# Antibody design against a bacterial ATP synthase delta/epsilon domain

The target was a bacterial protein containing the N-terminal domain of the ATP synthase F1 delta/epsilon subunit: MKLSIIDTEKTTTHTVNWVELNTPVGNMVIQEKHAPIVVELAPQQELLFELKNGEKQSITIVQGVAHVTREEVKILLPLAL

The starting binder was an antibody Fv: VH: QVQLVQSGAEVKKPGSSVKVSCKASGGVSLSSYVSWVRQAPGQGLEWMGWIDPYKGKTNYAQKFQGRVIITADESSNTAYMELNSLKSEDTAVYYCAKFMNFLVTSGYPGPTGGLYIWGQGTMVTVSS VL: DIVLTQTPLSLPVSLGDQASISCRSSQSVVDSDGDTLLHWYLQKPGQSPKLLIYKVSNRFSGVPDRFSGSGSGTDFTLKISRVEAEDLGVYFCSQQDSDYRLTFGAGTKLELK

Structure prediction before any mutation:
């Protein structure tokens, strides 16, 4: 599954097994072929993901929206700077 | 909700070793950099080192190089700090803490934010 | 290692005063991405440190807007516009270098007159 992290300046792409989203109403795990959804991310919470090689990583999301399709997850960051 | 929980206080003799544990829970992952910081009584904060748990990569403060060993067990979501050849001046509260991670130019997370989650601290007393 | 020099080491105040704490680095703390990795913490007695400000001027979640950070190059300042009792404690600045090694300032004790 493709994970794209998009700000106003650049797009960073990873191939991942899953993504864990933290939302104001709880966390949720996204895997390939998840039903499409758009969700606001909880501010200053971790975005967790597992790279295809099994490496788990986390990134702090100050503010953002997740746009999930069946093939990819896009993390939209409203401000670069 | 989000917590780093450390092992209990220890009393050690000079020349011995101590191993402090730090377990993450409540949605915090040790899959990204964990830092260790100590504070002697009435003193400031002193960084000891960090680990990237997946890669096993460590970085130690020069003062502790050769005496500190930082490890992680990803399966138990626990990091460890071992300090060897203890002296009385090693009497301190030892903290584990996690960075806010941000994307760096490589496209991967780097520990470029502040330490935003801290353990409760572990008092280690070294006395004869 | 980069040395952080905090001034003053002790800052006596009355409640409602403005407070200003300085942190000076021995060299530039700007990384290769143009980010300045300078942060501020408050430690209250018997507690772990708490993050206040990250990357010079960004308030961490739940930090009141009476706290502000500023600076560039080697000179940085934390300001509290109106000191409250809950703001008393020891303030530390920190930085990461290009290898993400940390150093801390010696601390500034904010205390009542």
């Amino acid at each position: 599954m493709k994970l794209s992290i998009i700000d106003t300046e650049k797009t960073t792409t990873h191939t991942v097994n899953w993504v864990e989203l933290n939302t104001p109403v709880g966390n949720m795990v996204i895997q390939e072929k998840h039903a499409p959804i758009v969700v606001e991310l909880a501010p200053q919470q971790e975005l967790l993901f597992e790279l295809k090689n099994g490496e788990k990583q986390s990134i702090t999301i100050v503010q953002g929206v997740a746009h999930v399709t069946r093939e990819e997850v896009k993390i939209l960051l409203p401000l670069a700077l | 909700q989000v917590q780093l929980v450390q092992s209990g206080a220890e009393v050690k003799k000079p020349g011995s070793s101590v191993k402090v544990s730090c377990k993450a829970s409540g949605g915090v992952s040790l899959s990204s950099y964990v830092s260790w910081v100590r504070q002697a009584p009435g003193q400031g904060l002193e960084w000891m080192g960090w680990i990237d748990p997946y890669k096993g990569k460590t970085n130690y403060a020069q003062k502790f190089q050769g005496r500190v060993i930082i490890t992680a067990d990803e399966s138990s979501n626990t990091a460890y700090m071992e300090l060897n050849s203890l002296k009385s001046e090693d009497t301190a509260v030892y903290y584990c803490a996690k960075f806010m991670n941000f994307l760096v130019t490589s496209g991967y997370p780097g520990p470029t934010g502040g330490l935003y989650i801290w353990g409760q601290g572990t008092m280690v007393t070294v006395s004869s | 290692d980069i040395v952080l020099t905090q001034t003053p080491l002790s800052l006596p105040v009355s409640l409602g005063d403005q407070a200003s704490i300085s942190c000076r680095s021995s060299q530039s703390v700007v990384d290769s991405d143009g980010d300045t990795l300078l942060h501020w913490y408050l430690q209250k007695p018997g507690q772990s440190p708490k993050l206040l400000i990250y990357k010079v001027s960004n308030r961490f979640s739940g930090v009141p807007d009476r706290f502000s950070g500023s600076g560039s190059g080697t000179d940085f300042t934390l300001k509290i516009s109106r000191v409250e009792a809950e703001d008393l404690g020891v303030y530390f600045c920190s930085q990461q270098d290009s290898d993400y090694r940390l150093t801390f300032g010696a601390g500034t004790k904010l205390e009542l007159k």

Binder residues are marked HC (heavy chain) or LC (light chain), and all others belong to the target. Numbering is sequential along each chain. Every structure and outcome here was computed, so the effects are plausible predictions that no experiment has checked.

The site lay mostly on β-strands. CDR-H3 ran along Gln57 to Val62 and reached a largely nonpolar patch around Ile5, Thr12 and Ile59. CDR-H1 and CDR-H2 met Gly54 to Ser58, while CDR-L2 rested on Gln44. Each trial was made from, and compared with, the current lead, initially the starting design.

## 1. HC Met100→Trp / HC Leu103→Phe / LC Arg59→Thr

HC Met100 packed against Thr60, HC Leu103 against Ile5, Thr12 and Ile59, and LC Arg59 grazed Gln44. The combination was a predicted loss, and the model could not place it reliably. The bulkier aromatics may have crowded the interface, but no substitution could be blamed individually.

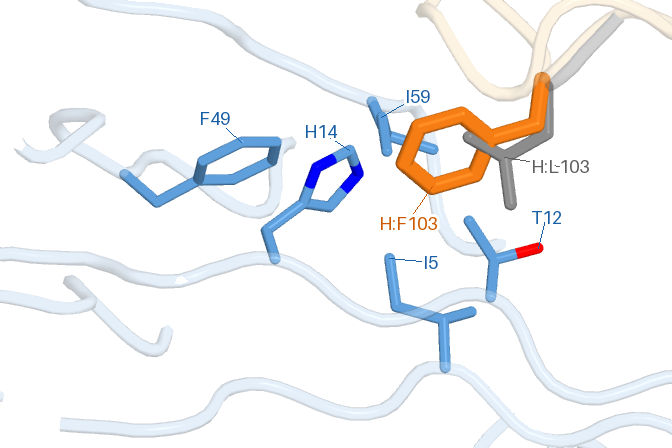
HC Leu103→Phe overlaid on the lead's pose near Ile5, Thr12 and Ile59, with the old side chain gray, the new one orange and target residues blue. Each close-up shows one of several predicted models, with close polar atoms joined by dashes; some don't hold up in repeat predictions, and the text doesn't count them.

## 2. HC Lys98→Ala

HC Lys98 made only marginal contact with Glu46. Alanine scored below the current lead and left the pose uncertain. The lysine's charge probably complemented Glu46, although it may also have supported the base of CDR-H3.

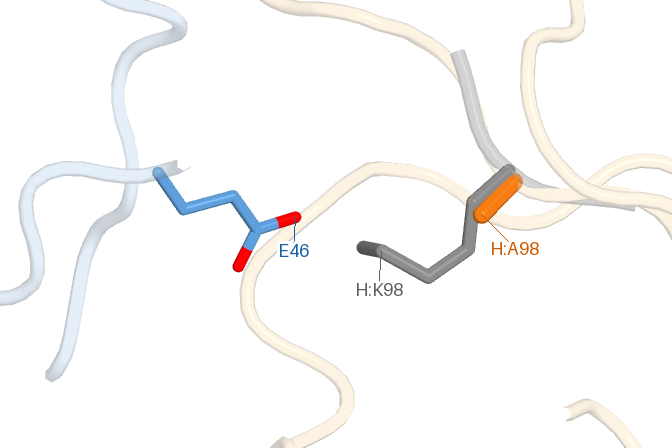
HC Lys98→Ala overlaid on the lead's pose near Glu46.

## 3. HC Ser31→Gln

HC Ser31 sat against Lys56. Glutamine was predicted to be deleterious, and no dependable pose emerged. The longer side chain perhaps lacked room so close to the strand.

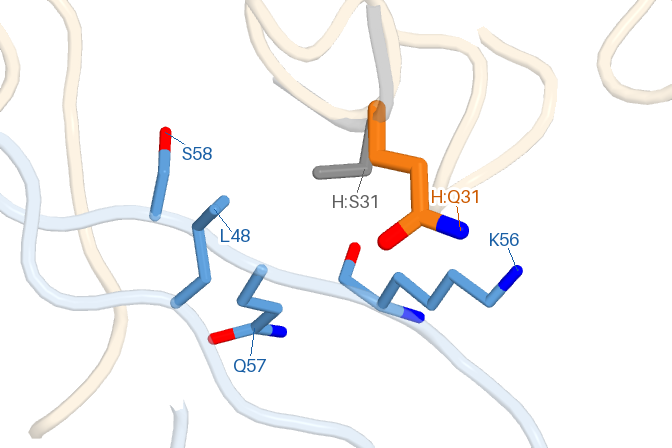
HC Ser31→Gln overlaid on the lead's pose near Lys56 and Ser58.

## 4. HC Leu103→Thr / HC Pro109→Val

HC Leu103 covered the Ile5 patch, and HC Pro109 lay across Gln57, Ser58 and Ile59. The pair was predicted to destabilize the complex, whose arrangement became uncertain. Threonine offers less nonpolar surface and valine lacks proline's backbone constraint, so either could have contributed.

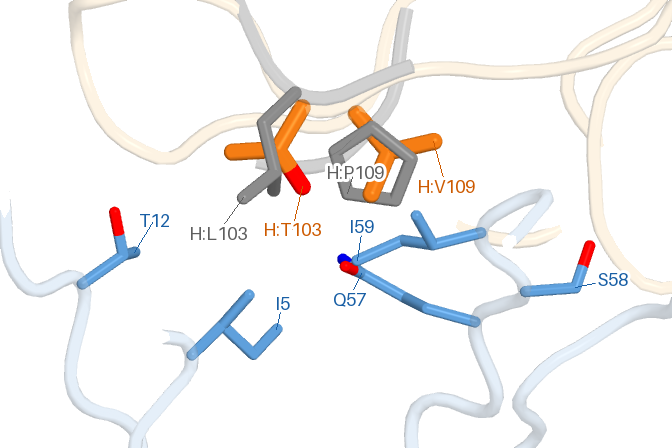
HC Leu103→Thr / HC Pro109→Val overlaid on the lead's pose near Ile5, Thr12 and Gln57 to Ile59.

## 5. HC Gly27→His / LC Asn58→His

HC Gly27 brushed Glu46 and Leu48, while LC Asn58 had no consistent target contact. This predicted gain became the current lead. HC His27 lightly touched Asn22 and Asn27, LC His58 made no lasting contact, and LC Ser61 lost its backbone hydrogen bond to Gln44. These contacts did not explain the gain.

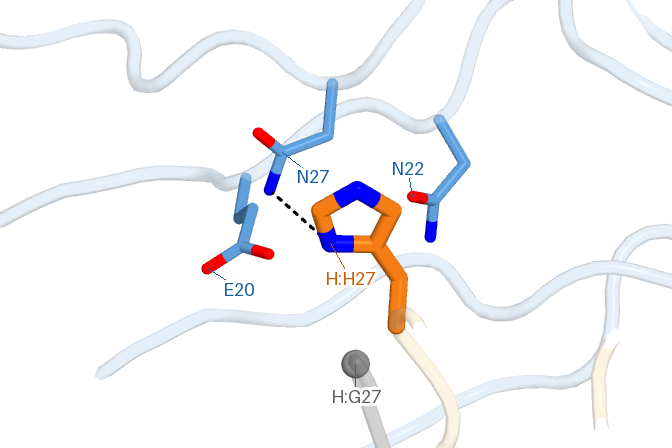
HC Gly27→His near Glu20, Asn22 and Asn27.

## 6. HC Pro109→Ala

The proline ring of HC Pro109 rested on Gln57 to Ile59. Alanine scored above the current lead and was carried forward. Its backbone hydrogen-bonded to Gln57, while HC Tyr108 gained packing on Gln57 and HC Tyr116 on Gln44. A small residue with a free backbone NH may have let the loop settle differently.

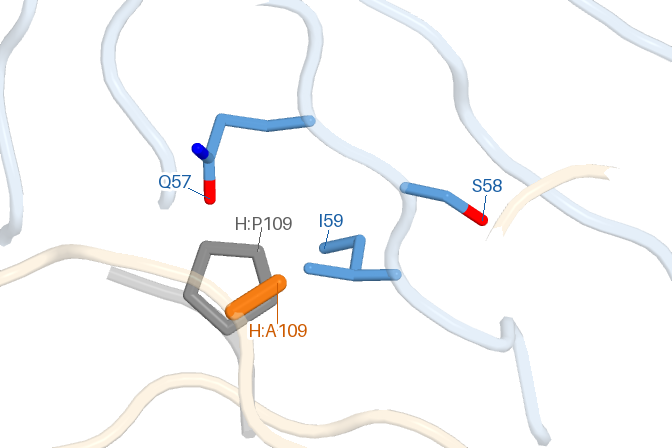
HC Pro109→Ala beside Gln57, Ser58 and Ile59.

## 7. HC Ser29→Glu

HC Ser29 just reached Glu46. Glutamate brought a large predicted loss, with no trustworthy pose. Repulsion between the neighboring carboxylates was a likely cause.

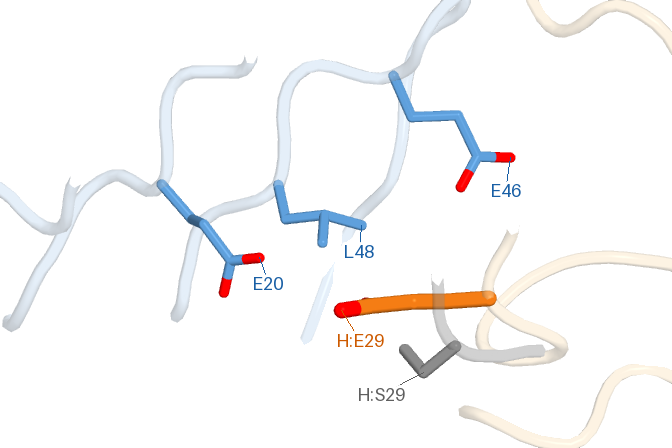
HC Ser29→Glu overlaid on the lead's pose near Glu20, Glu46 and Leu48.

## 8. HC His27→Pro / HC Asp52→His

HC His27 skimmed Asn22, and HC Asp52 had no persistent target contact. The variant scored far below the current lead. HC Pro27 grazed Asn22 and Gln45, and HC His52 stayed unengaged. HC Tyr54 gained packing on Gly54 and Glu55, but HC Ser31 lost a hydrogen bond to Ser58, and both HC Tyr116 and LC Ser61 lost contacts with Gln44. Such scattered changes suggested a shifted pose.

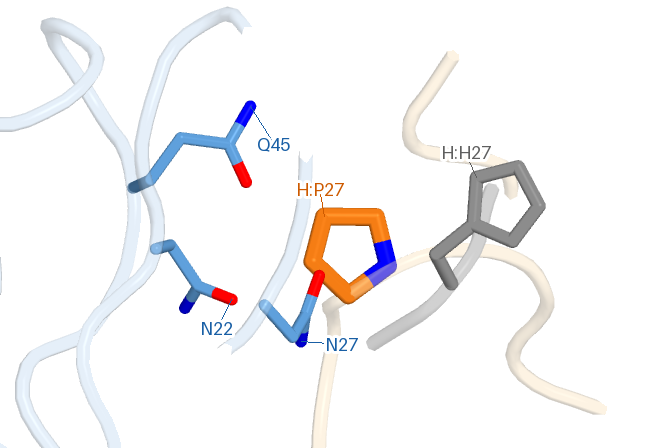
HC His27→Pro near Asn22, Asn27 and Gln45.

## 9. HC Asp52→His / HC Tyr54→Ser / HC Ala109→Pro

HC Asp52 still lacked a partner, HC Tyr54 leaned on Lys56, and the HC Ala109 backbone bonded to Gln57. Together, the substitutions were predicted to stabilize the complex, and all were kept.

HC His52 brushed Lys56 and Gln57, HC Ser54 packed on Lys56 and hydrogen-bonded to its backbone, and the restored HC Pro109 covered Phe49 and Gln57 to Ile59. HC Ser32 and HC Asn101 replaced HC Ser31 as hydrogen-bond partners of Ser58, while HC Lys55 lost a salt bridge with Glu55. The smaller serine may have allowed a closer approach, though the credit could not be divided.

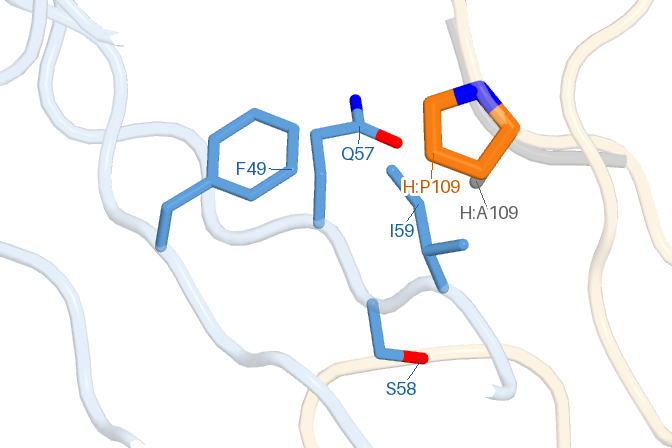
HC Ala109→Pro beside Phe49, Gln57, Ser58 and Ile59.

## 10. HC Ser54→Glu

HC Ser54 held Lys56 through packing and a hydrogen bond to its backbone. Glutamate was predicted to be strongly deleterious. It kept those contacts and reached Glu55, but the salt bridge from HC Glu74 to Lys56 vanished, as did packing by HC Ser31 and HC Lys55. The new carboxylate may have repelled Glu55 and competed with HC Glu74.

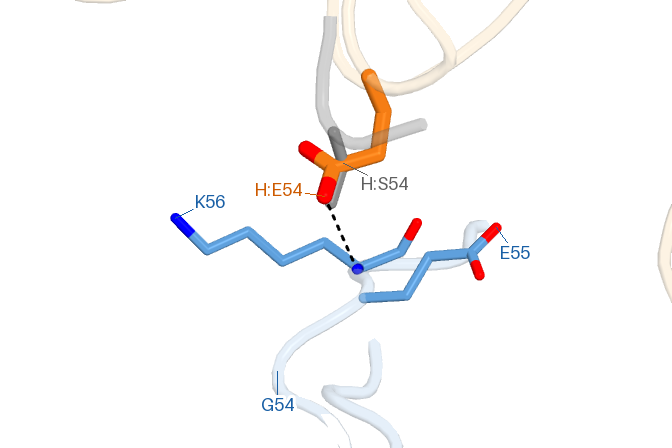
HC Ser54→Glu beside Gly54, Glu55 and Lys56.

## 11. HC His27→Pro

HC His27 now packed against Asn27. Proline was predicted to be neutral, so the current lead kept histidine. The new ring rested on Gln45 instead, apparently an even trade. The loss in trial 8 therefore may have depended on the accompanying residues.

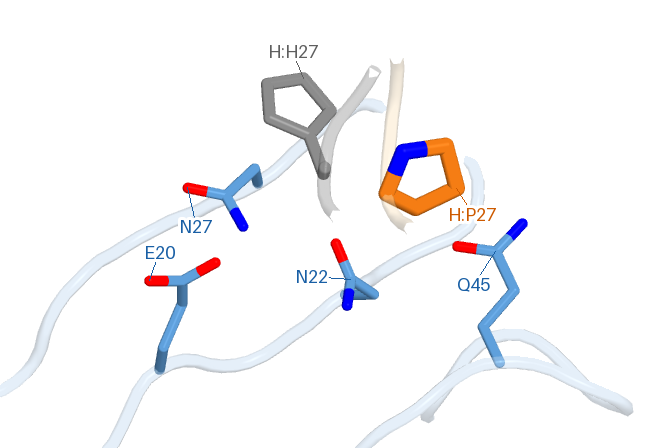
HC His27→Pro near Asn22, Asn27 and Gln45.

## 12. HC Phe102→Met / HC Leu103→Trp / HC Tyr116→Arg

HC Phe102 lay on Val62 and Leu81, HC Leu103 occupied the Ile5 patch, and HC Tyr116 grazed Gln44 and Glu46. A large predicted loss followed, and the model settled on no clear pose. Tryptophan may have overfilled the patch, but the other substitutions could equally have been responsible.

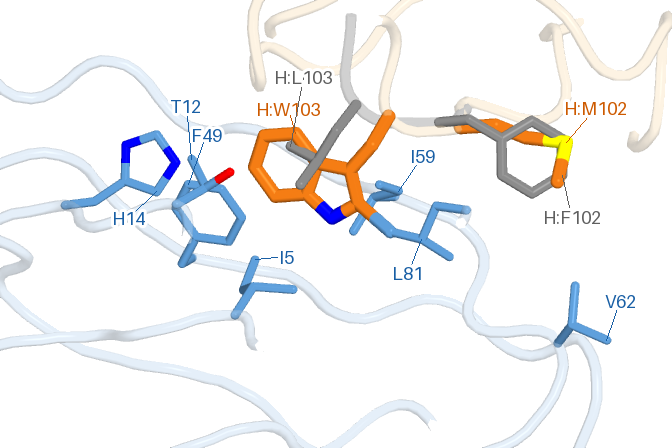
HC Phe102→Met / HC Leu103→Trp overlaid on the lead's pose near Ile5, Ile59, Val62 and Leu81.

## 13. HC Asn101→Phe

HC Asn101 hydrogen-bonded to Ser58 and, through its backbone, to Thr60. Phenylalanine was predicted to destabilize the complex severely. The Thr60 bonds survived and the ring packed on Glu46, Ser58 and Ile59, but Ser58 lost its bonds to both this position and HC Ser32. Nonpolar packing apparently could not replace that polar network.

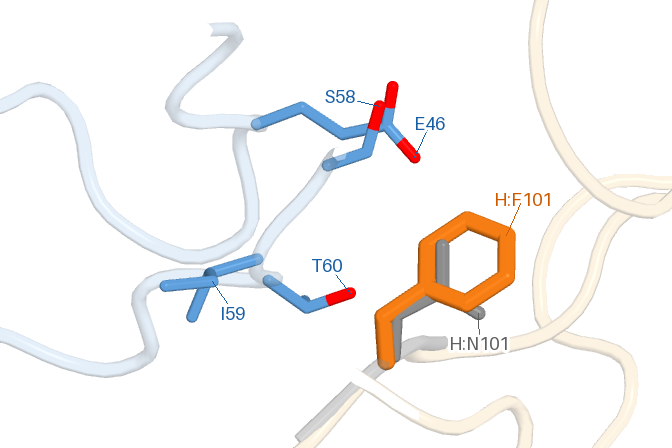
HC Asn101→Phe among Glu46, Ser58, Ile59 and Thr60.

## 14. HC Phe102→Met

The ring of HC Phe102 covered Val62 and Leu81. Methionine on its own scored far below the current lead. It held no stable target contact, although HC Tyr116 gained packing on Thr60. A flexible chain was probably a poor replacement for a flat, rigid ring.

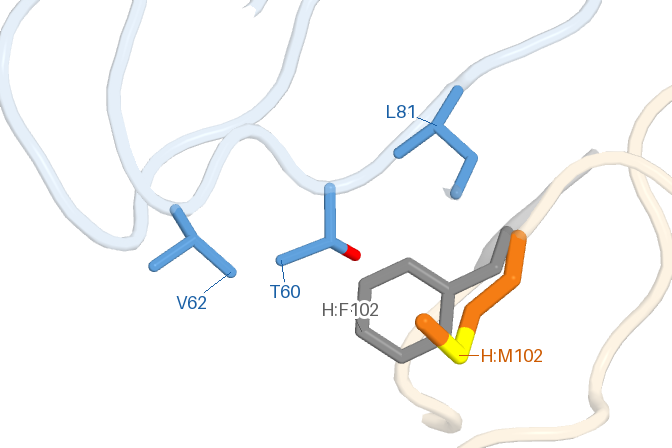
HC Phe102→Met near Thr60, Val62 and Leu81.

## 15. LC Tyr54→Thr

LC Tyr54, a framework residue, lightly touched Gln44 and Val62. Threonine was predicted to be beneficial and joined the current lead. It made no regular contact itself, but LC Lys55 hydrogen-bonded to the Leu81 backbone, LC His58 packed on Leu81, and HC Tyr116 packed on Thr60. Removing the ring plausibly let these neighbors move in.

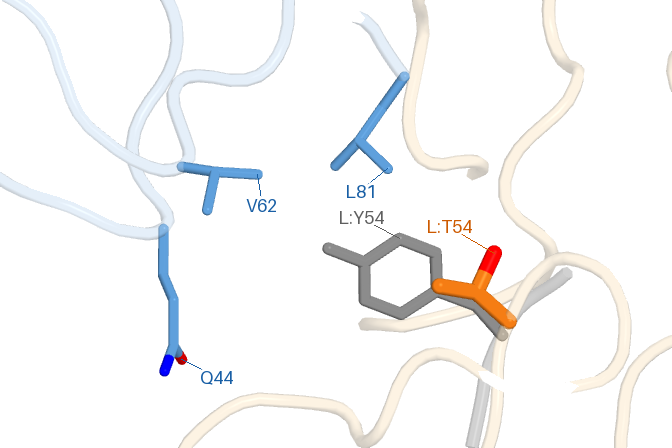
LC Tyr54→Thr near Gln44, Val62 and Leu81.

## 16. HC Phe102→Trp

HC Phe102 still rested on Val62 and Leu81. Tryptophan gave a large predicted loss and was not kept. It touched the same residues, so the contacts offered no explanation, though the larger ring may have fitted less well.

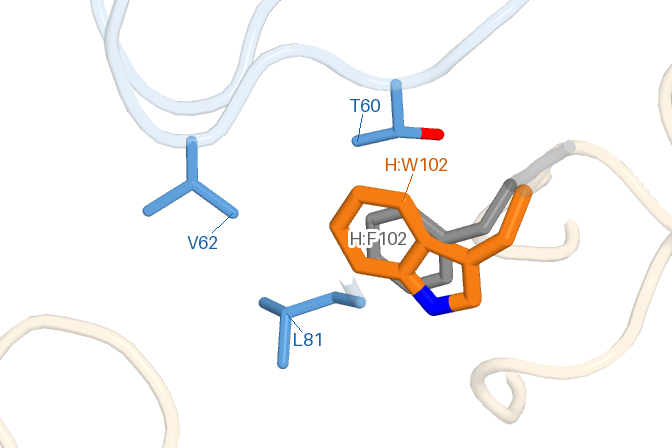
HC Phe102→Trp near Thr60, Val62 and Leu81.

## The final design

The best design came from trial 15 and scored far above the start, with a confidently modelled interface. It carried HC Gly27→His / HC Asp52→His / HC Tyr54→Ser / LC Tyr54→Thr / LC Asn58→His.

Final sequence: VH: QVQLVQSGAEVKKPGSSVKVSCKASGHVSLSSYVSWVRQAPGQGLEWMGWIHPSKGKTNYAQKFQGRVIITADESSNTAYMELNSLKSEDTAVYYCAKFMNFLVTSGYPGPTGGLYIWGQGTMVTVSS VL: DIVLTQTPLSLPVSLGDQASISCRSSQSVVDSDGDTLLHWYLQKPGQSPKLLITKVSHRFSGVPDRFSGSGSGTDFTLKISRVEAEDLGVYFCSQQDSDYRLTFGAGTKLELK

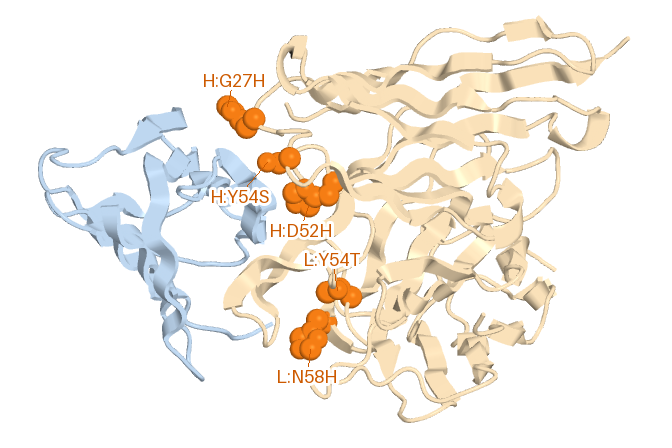
The whole final complex, with the target pale blue, the binder pale orange and side chains that differ from the start as orange spheres.

## What the target wants

The predictions favored an interface carried by CDR-H3. HC Asn101 supplied a compact polar side chain for Ser58, supported by HC Ser32, and backbone pairing with Thr60. Val62 and Leu81 preferred phenylalanine at HC 102 to methionine or tryptophan. Leucine at HC 103 suited Ile5, Thr12 and Ile59, although its alternatives were tested only in combination. HC 109 accommodated proline or alanine, depending on context.

Around that core, the predictions favored small serines at HC 29, 31 and 54, and salt bridges from HC Lys98 to Glu46 and HC Glu74 to Lys56. Threonine at LC 54 appeared to give CDR-L2 access to Leu81. They disfavored new acidic residues beside Glu46 or Glu55, extra length at HC 31, and nonpolar bulk in place of the hydrogen bonds to Ser58.